# Designing a nanobody against a Pelotomaculum sulfur transfer protein

The target was a sulfur transfer protein from Pelotomaculum, possibly one domain of it: MVTVKLHTFLKKYHPAGGEVNRIEYRKGMTVQEVLEHLGLDAGAVGLILVNSRLARANCELAEGDAIDLYPVFGGG

The starting nanobody, numbered sequentially rather than by an antibody scheme, was: EVQLVESGGGQVETGGSLRLSCQASGSIDSIDFTAWFRQRPGKEREFVATISSEDGSRTYGSSVKGRFTISRDNAKSTVYLQMNSLKPEDTAVYYCYAKGRLGGSWGQGTQVTVSS

In silico complex, binder last:
């Protein structure tokens, strides 16, 4: 399992649940696949953290990883 | 492009306080948010706090929540990190990061050392 928190989206710009999301881990799974699972466009995500470290969408995940997603802010 | 210069680092005793500054220059209107990260000895760079350029929304890493405060002075194009109740575990190089529509930029980092 990997866990995903959606920040700011829920409070400011996007309707929908903002709680921790748990997604079944698959070997080779990337942050990009997590975004697609949640219905998020990569262009709408401004900051990606994997285990509190800055990451890119192509970052490969490991079992038990914690992901935090922050939106692009400012209308772009 | 955006240039970031950190300052305010130094040495302080446990329980003490420091205020870090991150001054931005260049294409500052492109910045969507500014964040602080830190790199503890032997560790990867980790998230500390972020502030939105549009509405000032703030978020903190769990290890610093309640002790650190991020703020912004738009007239000076400067983002601050007020660090209170400092612990030896807060010893790190602190980096400013700003990201906007043209990508992200890092500052050079400023050393914070908390002695027992």
């Amino acid at each position: 399992m990997v866990t995903v928190k959606l920040h700011t989206f829920l409070k400011k710009y996007h309707p929908a649940g903002g709680e921790v999301n748990r997604i079944e881990y698959r070997k080779g799974m990337t942050v990009q696949e997590v975004l697609e699972h949640l219905g998020l466009d990569a262009g709408a995500v401004g900051l990606i953290l994997v285990n509190s470290r800055l990451a890119r969408a192509n970052c490969e995940l490991a079992e038990g990883d914690a992901i935090d997603l922050y939106p692009v802010f400012g209308g772009g | 492009e955006v240039q970031l210069v950190e300052s305010g680092g130094g040495q302080v005793e446990t329980g003490g306080s420091l205020r870090l500054s991150c001054q931005a220059s260049g294409s500052i209107d492109s910045i969507d948010f500014t964040a602080w990260f830190r790199q503890r000895p032997g560790k990867e760079r980790e998230f500390v706090a972020t502030i939105s350029s549009e509405d000032g929304s703030r978020t903190y890493g769990s290890s610093v929540k309640g002790r650190f405060t991020i703020s912004r002075d738009n007239a000076k194009s400067t983002v601050y990190l007020q660090m209170n109740s400092l612990k030896p575990e807060d010893t790190a190089v602190y980096y400013c990061y700003a990201k906007g529509r043209l990508g992200g930029s890092w500052g050079q980092g400023t050393q914070v050392t908390v002695s027992s």

Every structure and outcome here came from computation, and no affinity was measured.

Round 1. The first substitution was F33->D in the binder's CDR1. The starting design had no reliable placement on the target, so F33 had no contacts to assign. The variant came out behind in the prediction, and the starting sequence remained the working design. The aspartate version could not be placed reliably either, so contacts did not explain the difference.

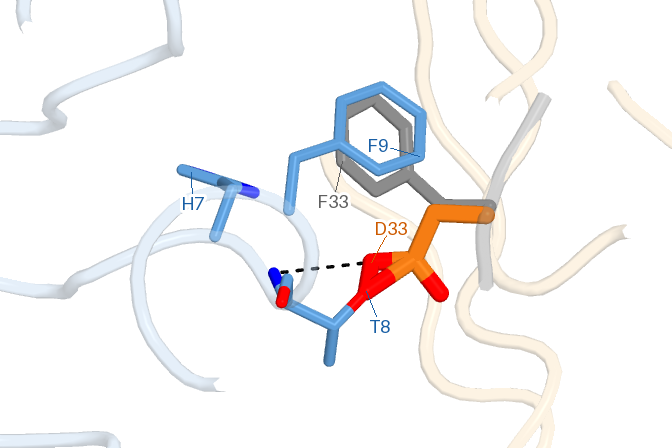
F33->D near target H7, T8 and F9, with the old binder laid onto the new pose, the old side chain gray, the new one orange and target residues blue. Here and below, any dashes link polar atoms that lie close in one sampled model; the text goes by what most predictions agree on, which may be fewer bonds.

Round 2. S57->T added a methyl group to a CDR2 serine whose partners on the target were likewise unknown. The score was essentially unchanged, and the substitution was not kept. With the binding geometry still uncertain, this said little about what position 57 preferred.

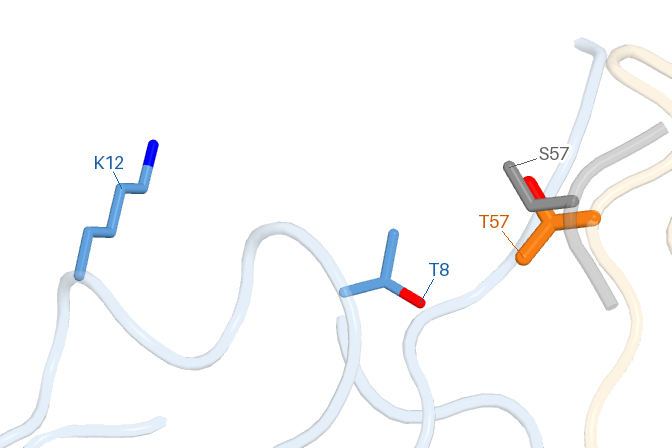
S57->T in the binder, shown with target T8 and K12.

Round 3. Four substitutions came together: D32->F and F33->I in CDR1, and S52->N and E54->S in CDR2. None of the old residues had dependable contacts. Predicted affinity rose sharply, and this became the working design. Binder F32 now lay against target G46 and V72, and binder I33 against target L47 and Y70. In CDR2, N52 hydrogen-bonded to the backbone of target P71 and V72, while S54 touched target F73 and bonded to the backbone of target G74. Hydrophobic packing beside backbone hydrogen bonds plausibly settled the binder in place, though no single substitution could be credited.

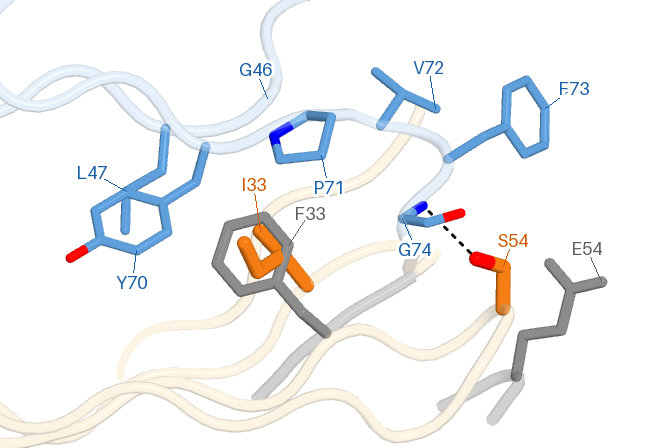
F33->I and E54->S, shown with target G46, L47 and Y70 through G74.

Round 4. N52->S restored the original serine in place of the asparagine that bonded to the backbone of target P71 and V72. By the model, the variant was much less likely to bind, so N52 stayed. The serine made no lasting contact, and binder S54 lost its packing against target F73. Serine was probably too short to stand in for an amide that can both donate and accept hydrogen bonds farther from the main chain.

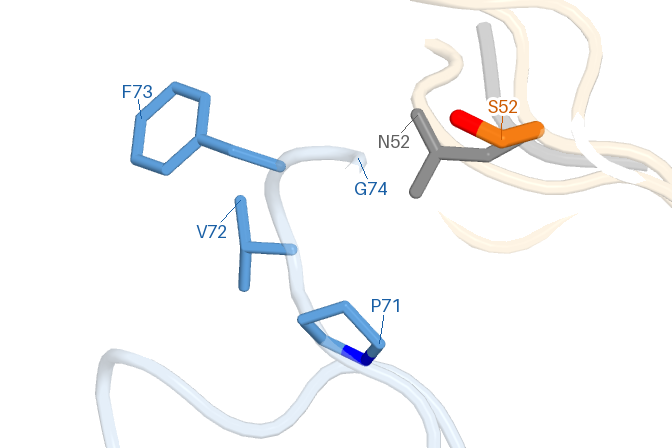
N52->S beside target P71, V72, F73 and G74.

Round 5. F32->D was paired with S57->E. Binder F32 had rested on target G46 and V72, and binder S57 on target T8. The pair was far inferior by the score and was dropped. The aspartate kept only target V72, while the glutamate still reached target T8. Binder N52 lost its bond to target V72, and binder D55 lost its contacts with target G74 and G75. Putting a charge on a nonpolar patch was a likely cost, but the glutamate may have contributed.

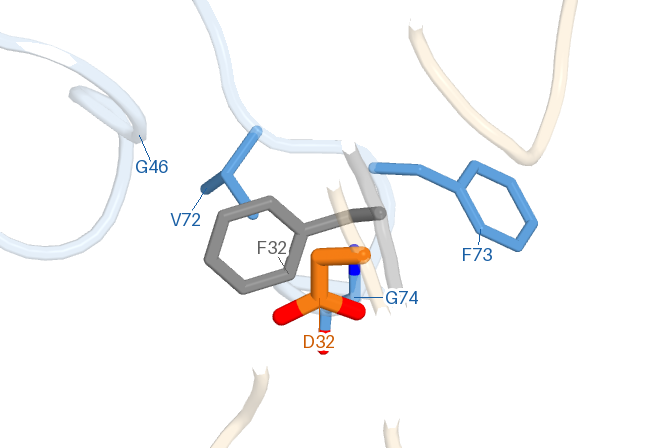
F32->D with target G46, V72, F73 and G74.

Round 6. This round combined A35->F, at a CDR1 residue that only grazed target L47, with T59->V, at a CDR2 residue lying against target Y70. Predicted affinity fell steeply, and neither was kept. The binder no longer had a trustworthy placement. A phenyl ring may have been too large for the alanine's space, or losing the threonine hydroxyl may have mattered, but there were no contacts to decide between them.

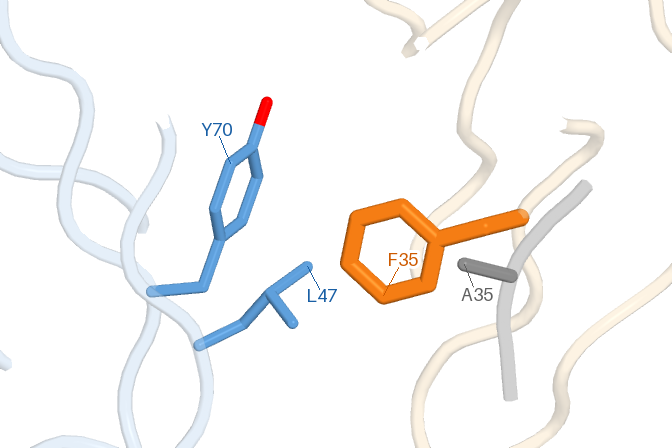
A35->F near target L47 and Y70.

Round 7. Y97->L replaced a CDR3 tyrosine that packed against target L47 and L54. The variant finished far behind the working design in the prediction and was set aside. The leucine reached only target L54. Elsewhere, binder I33 left target Y70, binder S54 left target F73, and binder K99 lost its hydrogen bond to the backbone of target G46. Hydrophobicity alone seemed insufficient: the longer, flat ring probably spanned both target leucines and steadied the surrounding interface.

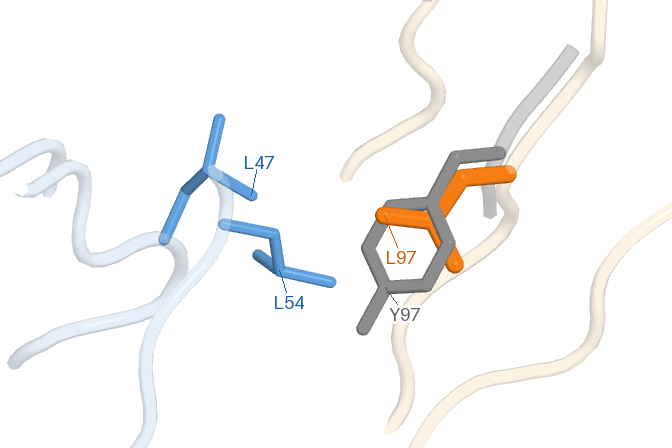
Y97->L alongside target L47 and L54.

Round 8. I33->A trimmed the CDR1 side chain that sat against target L47 and Y70. The result was a large drop in predicted affinity, and I33 was retained. Alanine had no persistent contact. Although binder T50 picked up target L47, binder N52, S54 and K99 lost their bonds to the target backbone at P71, G74 and G46, respectively. Isoleucine apparently filled a hydrophobic space and helped hold the nearby polar groups in register.

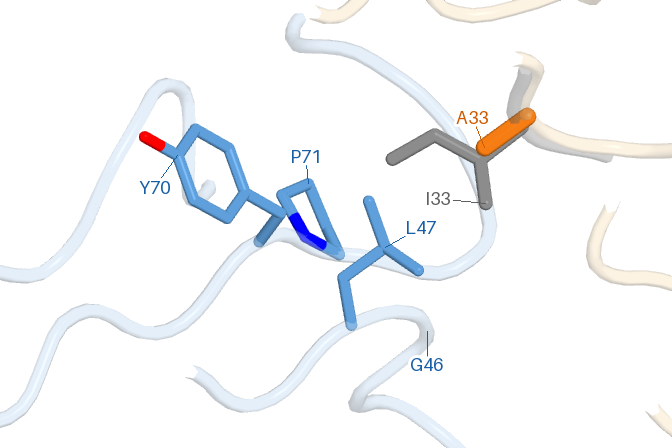
I33->A among target G46, L47, Y70 and P71.

Round 9. F32->S, N52->S, R58->T and K99->L were made at once. Binder F32 had covered target G46 and V72, binder N52 and K99 had bonded to the target backbone, and binder R58 had no regular partner. The model rated this variant much less likely to bind, and it was discarded. The serine at 32 merely brushed target V72 and F73, positions 52 and 58 made no stable contact, and the leucine packed against target G46. Binder I33 and D55 also lost contacts. N52->S had been costly alone and might have explained much of this, leaving the other shares unknown.

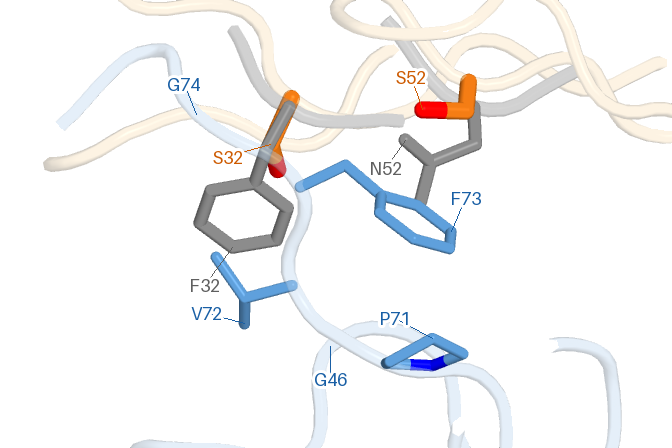
F32->S and N52->S, shown with target G46 and P71 through G74.

Round 10. T50->I and S54->N both lay in CDR2, where T50 touched target Y70 and S54 engaged target F73 and the G74 backbone. By the score, the variant was greatly inferior, and the working design stood. The isoleucine touched target L47 as well as Y70. The asparagine kept target F73 but bonded to the target backbone at V72 instead of G74. Binder N52 lost its own bond to V72, binder D55 its bond to target G75, and binder I33 its contact with target Y70. Either new side chain may have competed with a neighbor for the same surface.

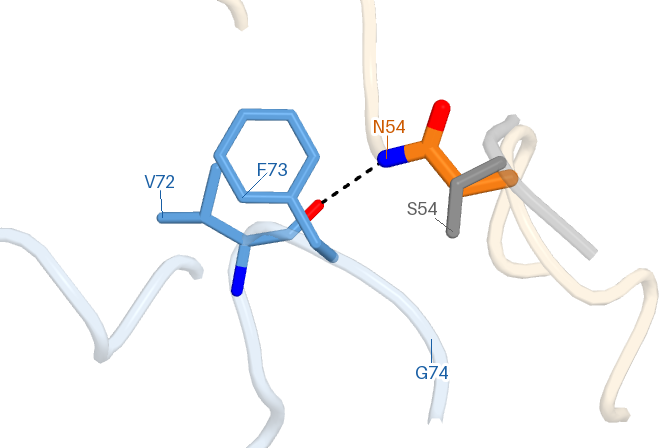
S54->N next to target V72, F73 and G74.

Round 11. K99->W exchanged the CDR3 lysine that bonded to the backbone of target G46 for a large aromatic residue. The two designs came out about level in the prediction, and K99 stayed. Tryptophan lay against target G46 and V72, while binder I33 lost target Y70. The added packing may have roughly offset what was given up.

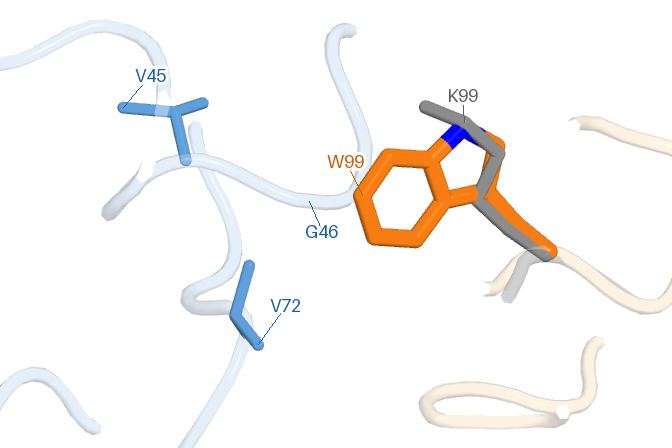
K99->W with target V45, G46 and V72.

Round 12. F32->Y added a hydroxyl to the ring on target G46 and V72, and Y97->K replaced the ring on target L47 and L54. Predicted affinity fell a long way, and the pair was not carried forward. No dependable complex emerged from which to read contacts. Given round 7, a charged lysine facing two leucines was the likelier cause, although this round did not separate the substitutions.

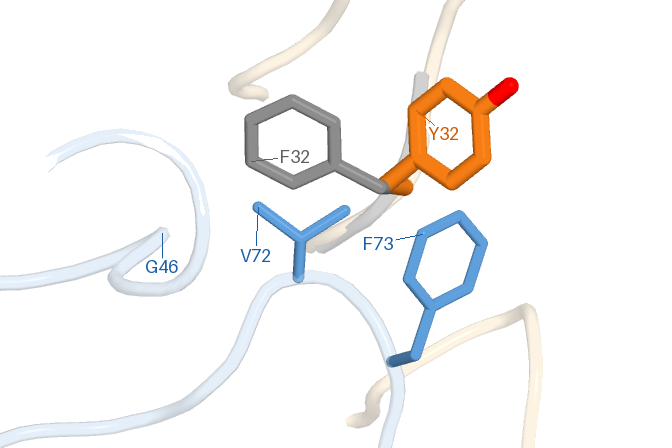
F32->Y near target G46, V72 and F73, with the variant laid onto the earlier design's pose.

Round 13. F32->Y was next combined with T59->S. The phenylalanine had contacted target G46 and V72, and the threonine target Y70. This variant was superior by the score and became the working design. Binder Y32 kept both partners, and binder S59 both touched and hydrogen-bonded to target Y70. The gain could have come from that bond, the smaller residue at 59 or the new hydroxyl at 32. Tyrosine's acceptance here also pointed to Y97->K as the trouble in round 12.

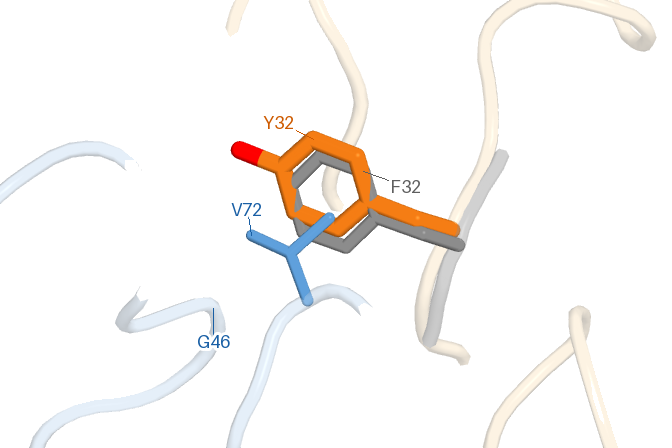
F32->Y beside target G46 and V72.

Round 14. The substitutions were Y32->D, S54->R, K99->E and R101->K. Binder Y32 had packed against target G46 and V72, binder S54 had engaged target F73 and G74, and binder K99 had bonded to target G46, while binder R101 had no consistent contact. The variant came out far behind in the prediction and was rejected. Its placement was too uncertain for contacts to explain why. Plausible costs included the lost ring, a bulky arginine in a serine's space, and a glutamate unable to donate a hydrogen bond.

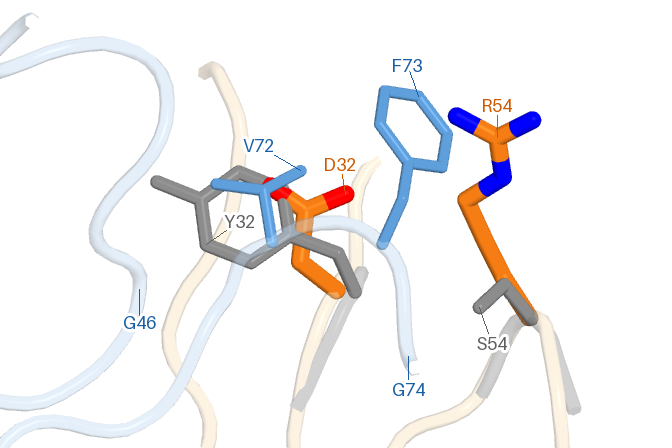
S54->R and Y32->D near target G46 and V72 through G74, with the variant laid onto the earlier design's pose.

Round 15. S59->G removed the side chain that touched and hydrogen-bonded to target Y70. The model judged the variant more likely to bind, and it became the working design. Glycine made only glancing contact with that tyrosine, binder T50 gained packing against target L47, and binder K99 lost its bond to target G46. The serine's hydrogen bond was evidently dispensable. Less bulk at 59, or a more flexible backbone, may have let neighboring residues settle closer, a reading that also fitted round 13.

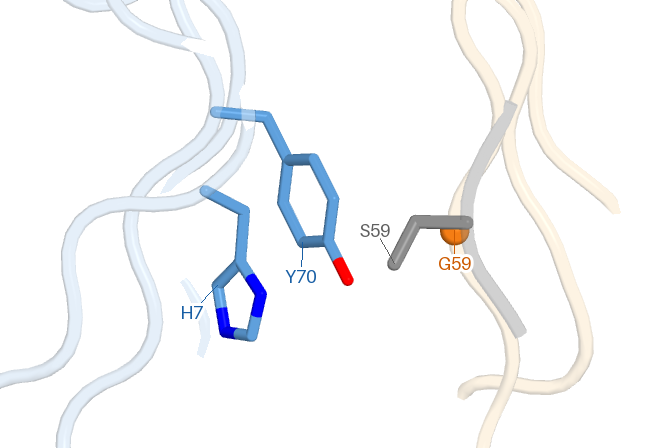
S59->G shown with target H7 and Y70.

Round 16. N52->F put an aromatic ring where the amide bonded to the backbone of target P71 and V72. Predicted affinity dropped heavily, so N52 was kept. The ring touched target Y70, P71 and G74, and binder K99 regained its bond to target G46. However, binder F47 and T50 lost target L47, and binder S54 lost target F73. Together with round 4, this suggested that the position needed hydrogen bonds at a particular reach, which extra packing could not replace.

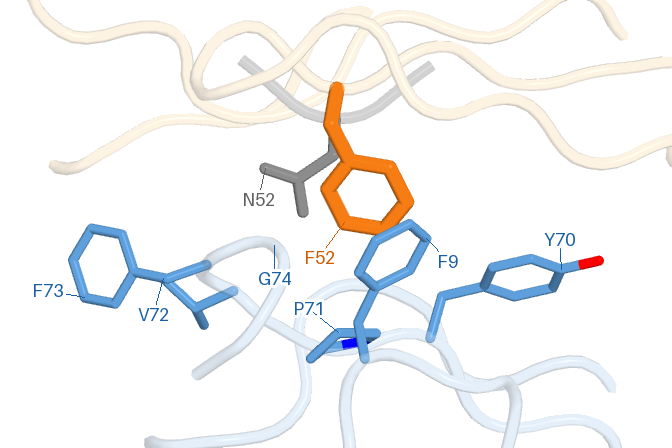
N52->F with target F9 and Y70 through G74.

Round 17. Y97->M placed a flexible, nonpolar side chain where the tyrosine spanned target L47 and L54. It proved far inferior by the score and was not adopted. Methionine only skimmed target L47. Binder K99 recovered its bond to target G46, but binder S54, D55 and S57 lost contacts with target F73, G76 and T8, respectively. As with leucine, the likely shortcoming was the lack of a broad, rigid ring.

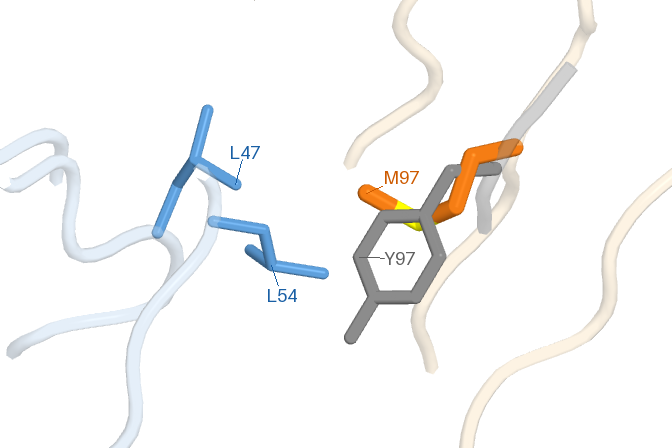
Y97->M near target L47 and L54.

The best design overall came from round 15 and carried D32->Y, F33->I, S52->N, E54->S and T59->G relative to the start. It came out far ahead of the starting design in the prediction, with a confidently modelled interface.

Its sequence was: EVQLVESGGGQVETGGSLRLSCQASGSIDSIYITAWFRQRPGKEREFVATINSSDGSRGYGSSVKGRFTISRDNAKSTVYLQMNSLKPEDTAVYYCYAKGRLGGSWGQGTQVTVSS

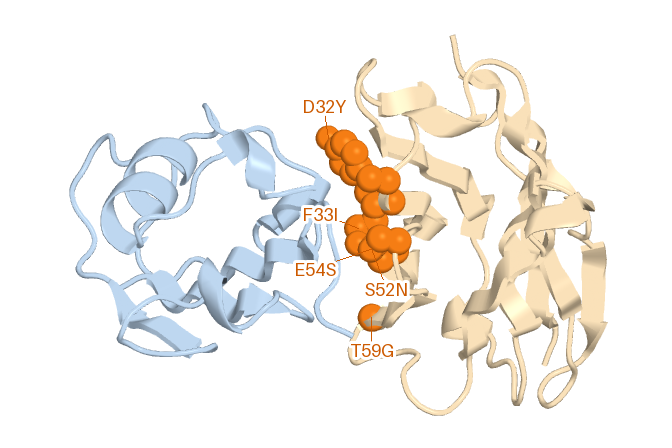
The whole final complex, with the target pale blue, the binder pale orange and the side chains that differ from the start as orange spheres.

Against this target, the predictions favored well-fitted hydrophobic packing next to polar side chains that bonded to backbone. The packing called for an aromatic residue at binder position 32 over target G46 and V72, isoleucine at 33 against target L47 and Y70, and tyrosine at 97 across target L47 and L54. Single substitutions supported the choices at 33 and 97, whereas 32 only ever changed alongside other positions. Along the target's tail, from P71 to G76, the predictions favored asparagine at binder position 52, with binder S54 and D55 supplying further backbone hydrogen bonds. Glycine did best at binder position 59, near target Y70, and position 99 accepted either lysine or tryptophan.

The framework also contributed in the model, though it was never varied. Binder F37, F47 and W106 between them covered target L47, L49 and L54, binder F47 formed a backbone-to-backbone hydrogen bond with target S52, and binder E44 made a salt bridge with target R53.

The predictions argued most directly against shrinking binder I33 to alanine, replacing Y97 with a nonaromatic residue, or exchanging N52 for serine or phenylalanine. Less directly, since the evidence came from combined substitutions, they disfavored aspartate or serine at 32, a bulky ring at 35 and larger side chains at 54.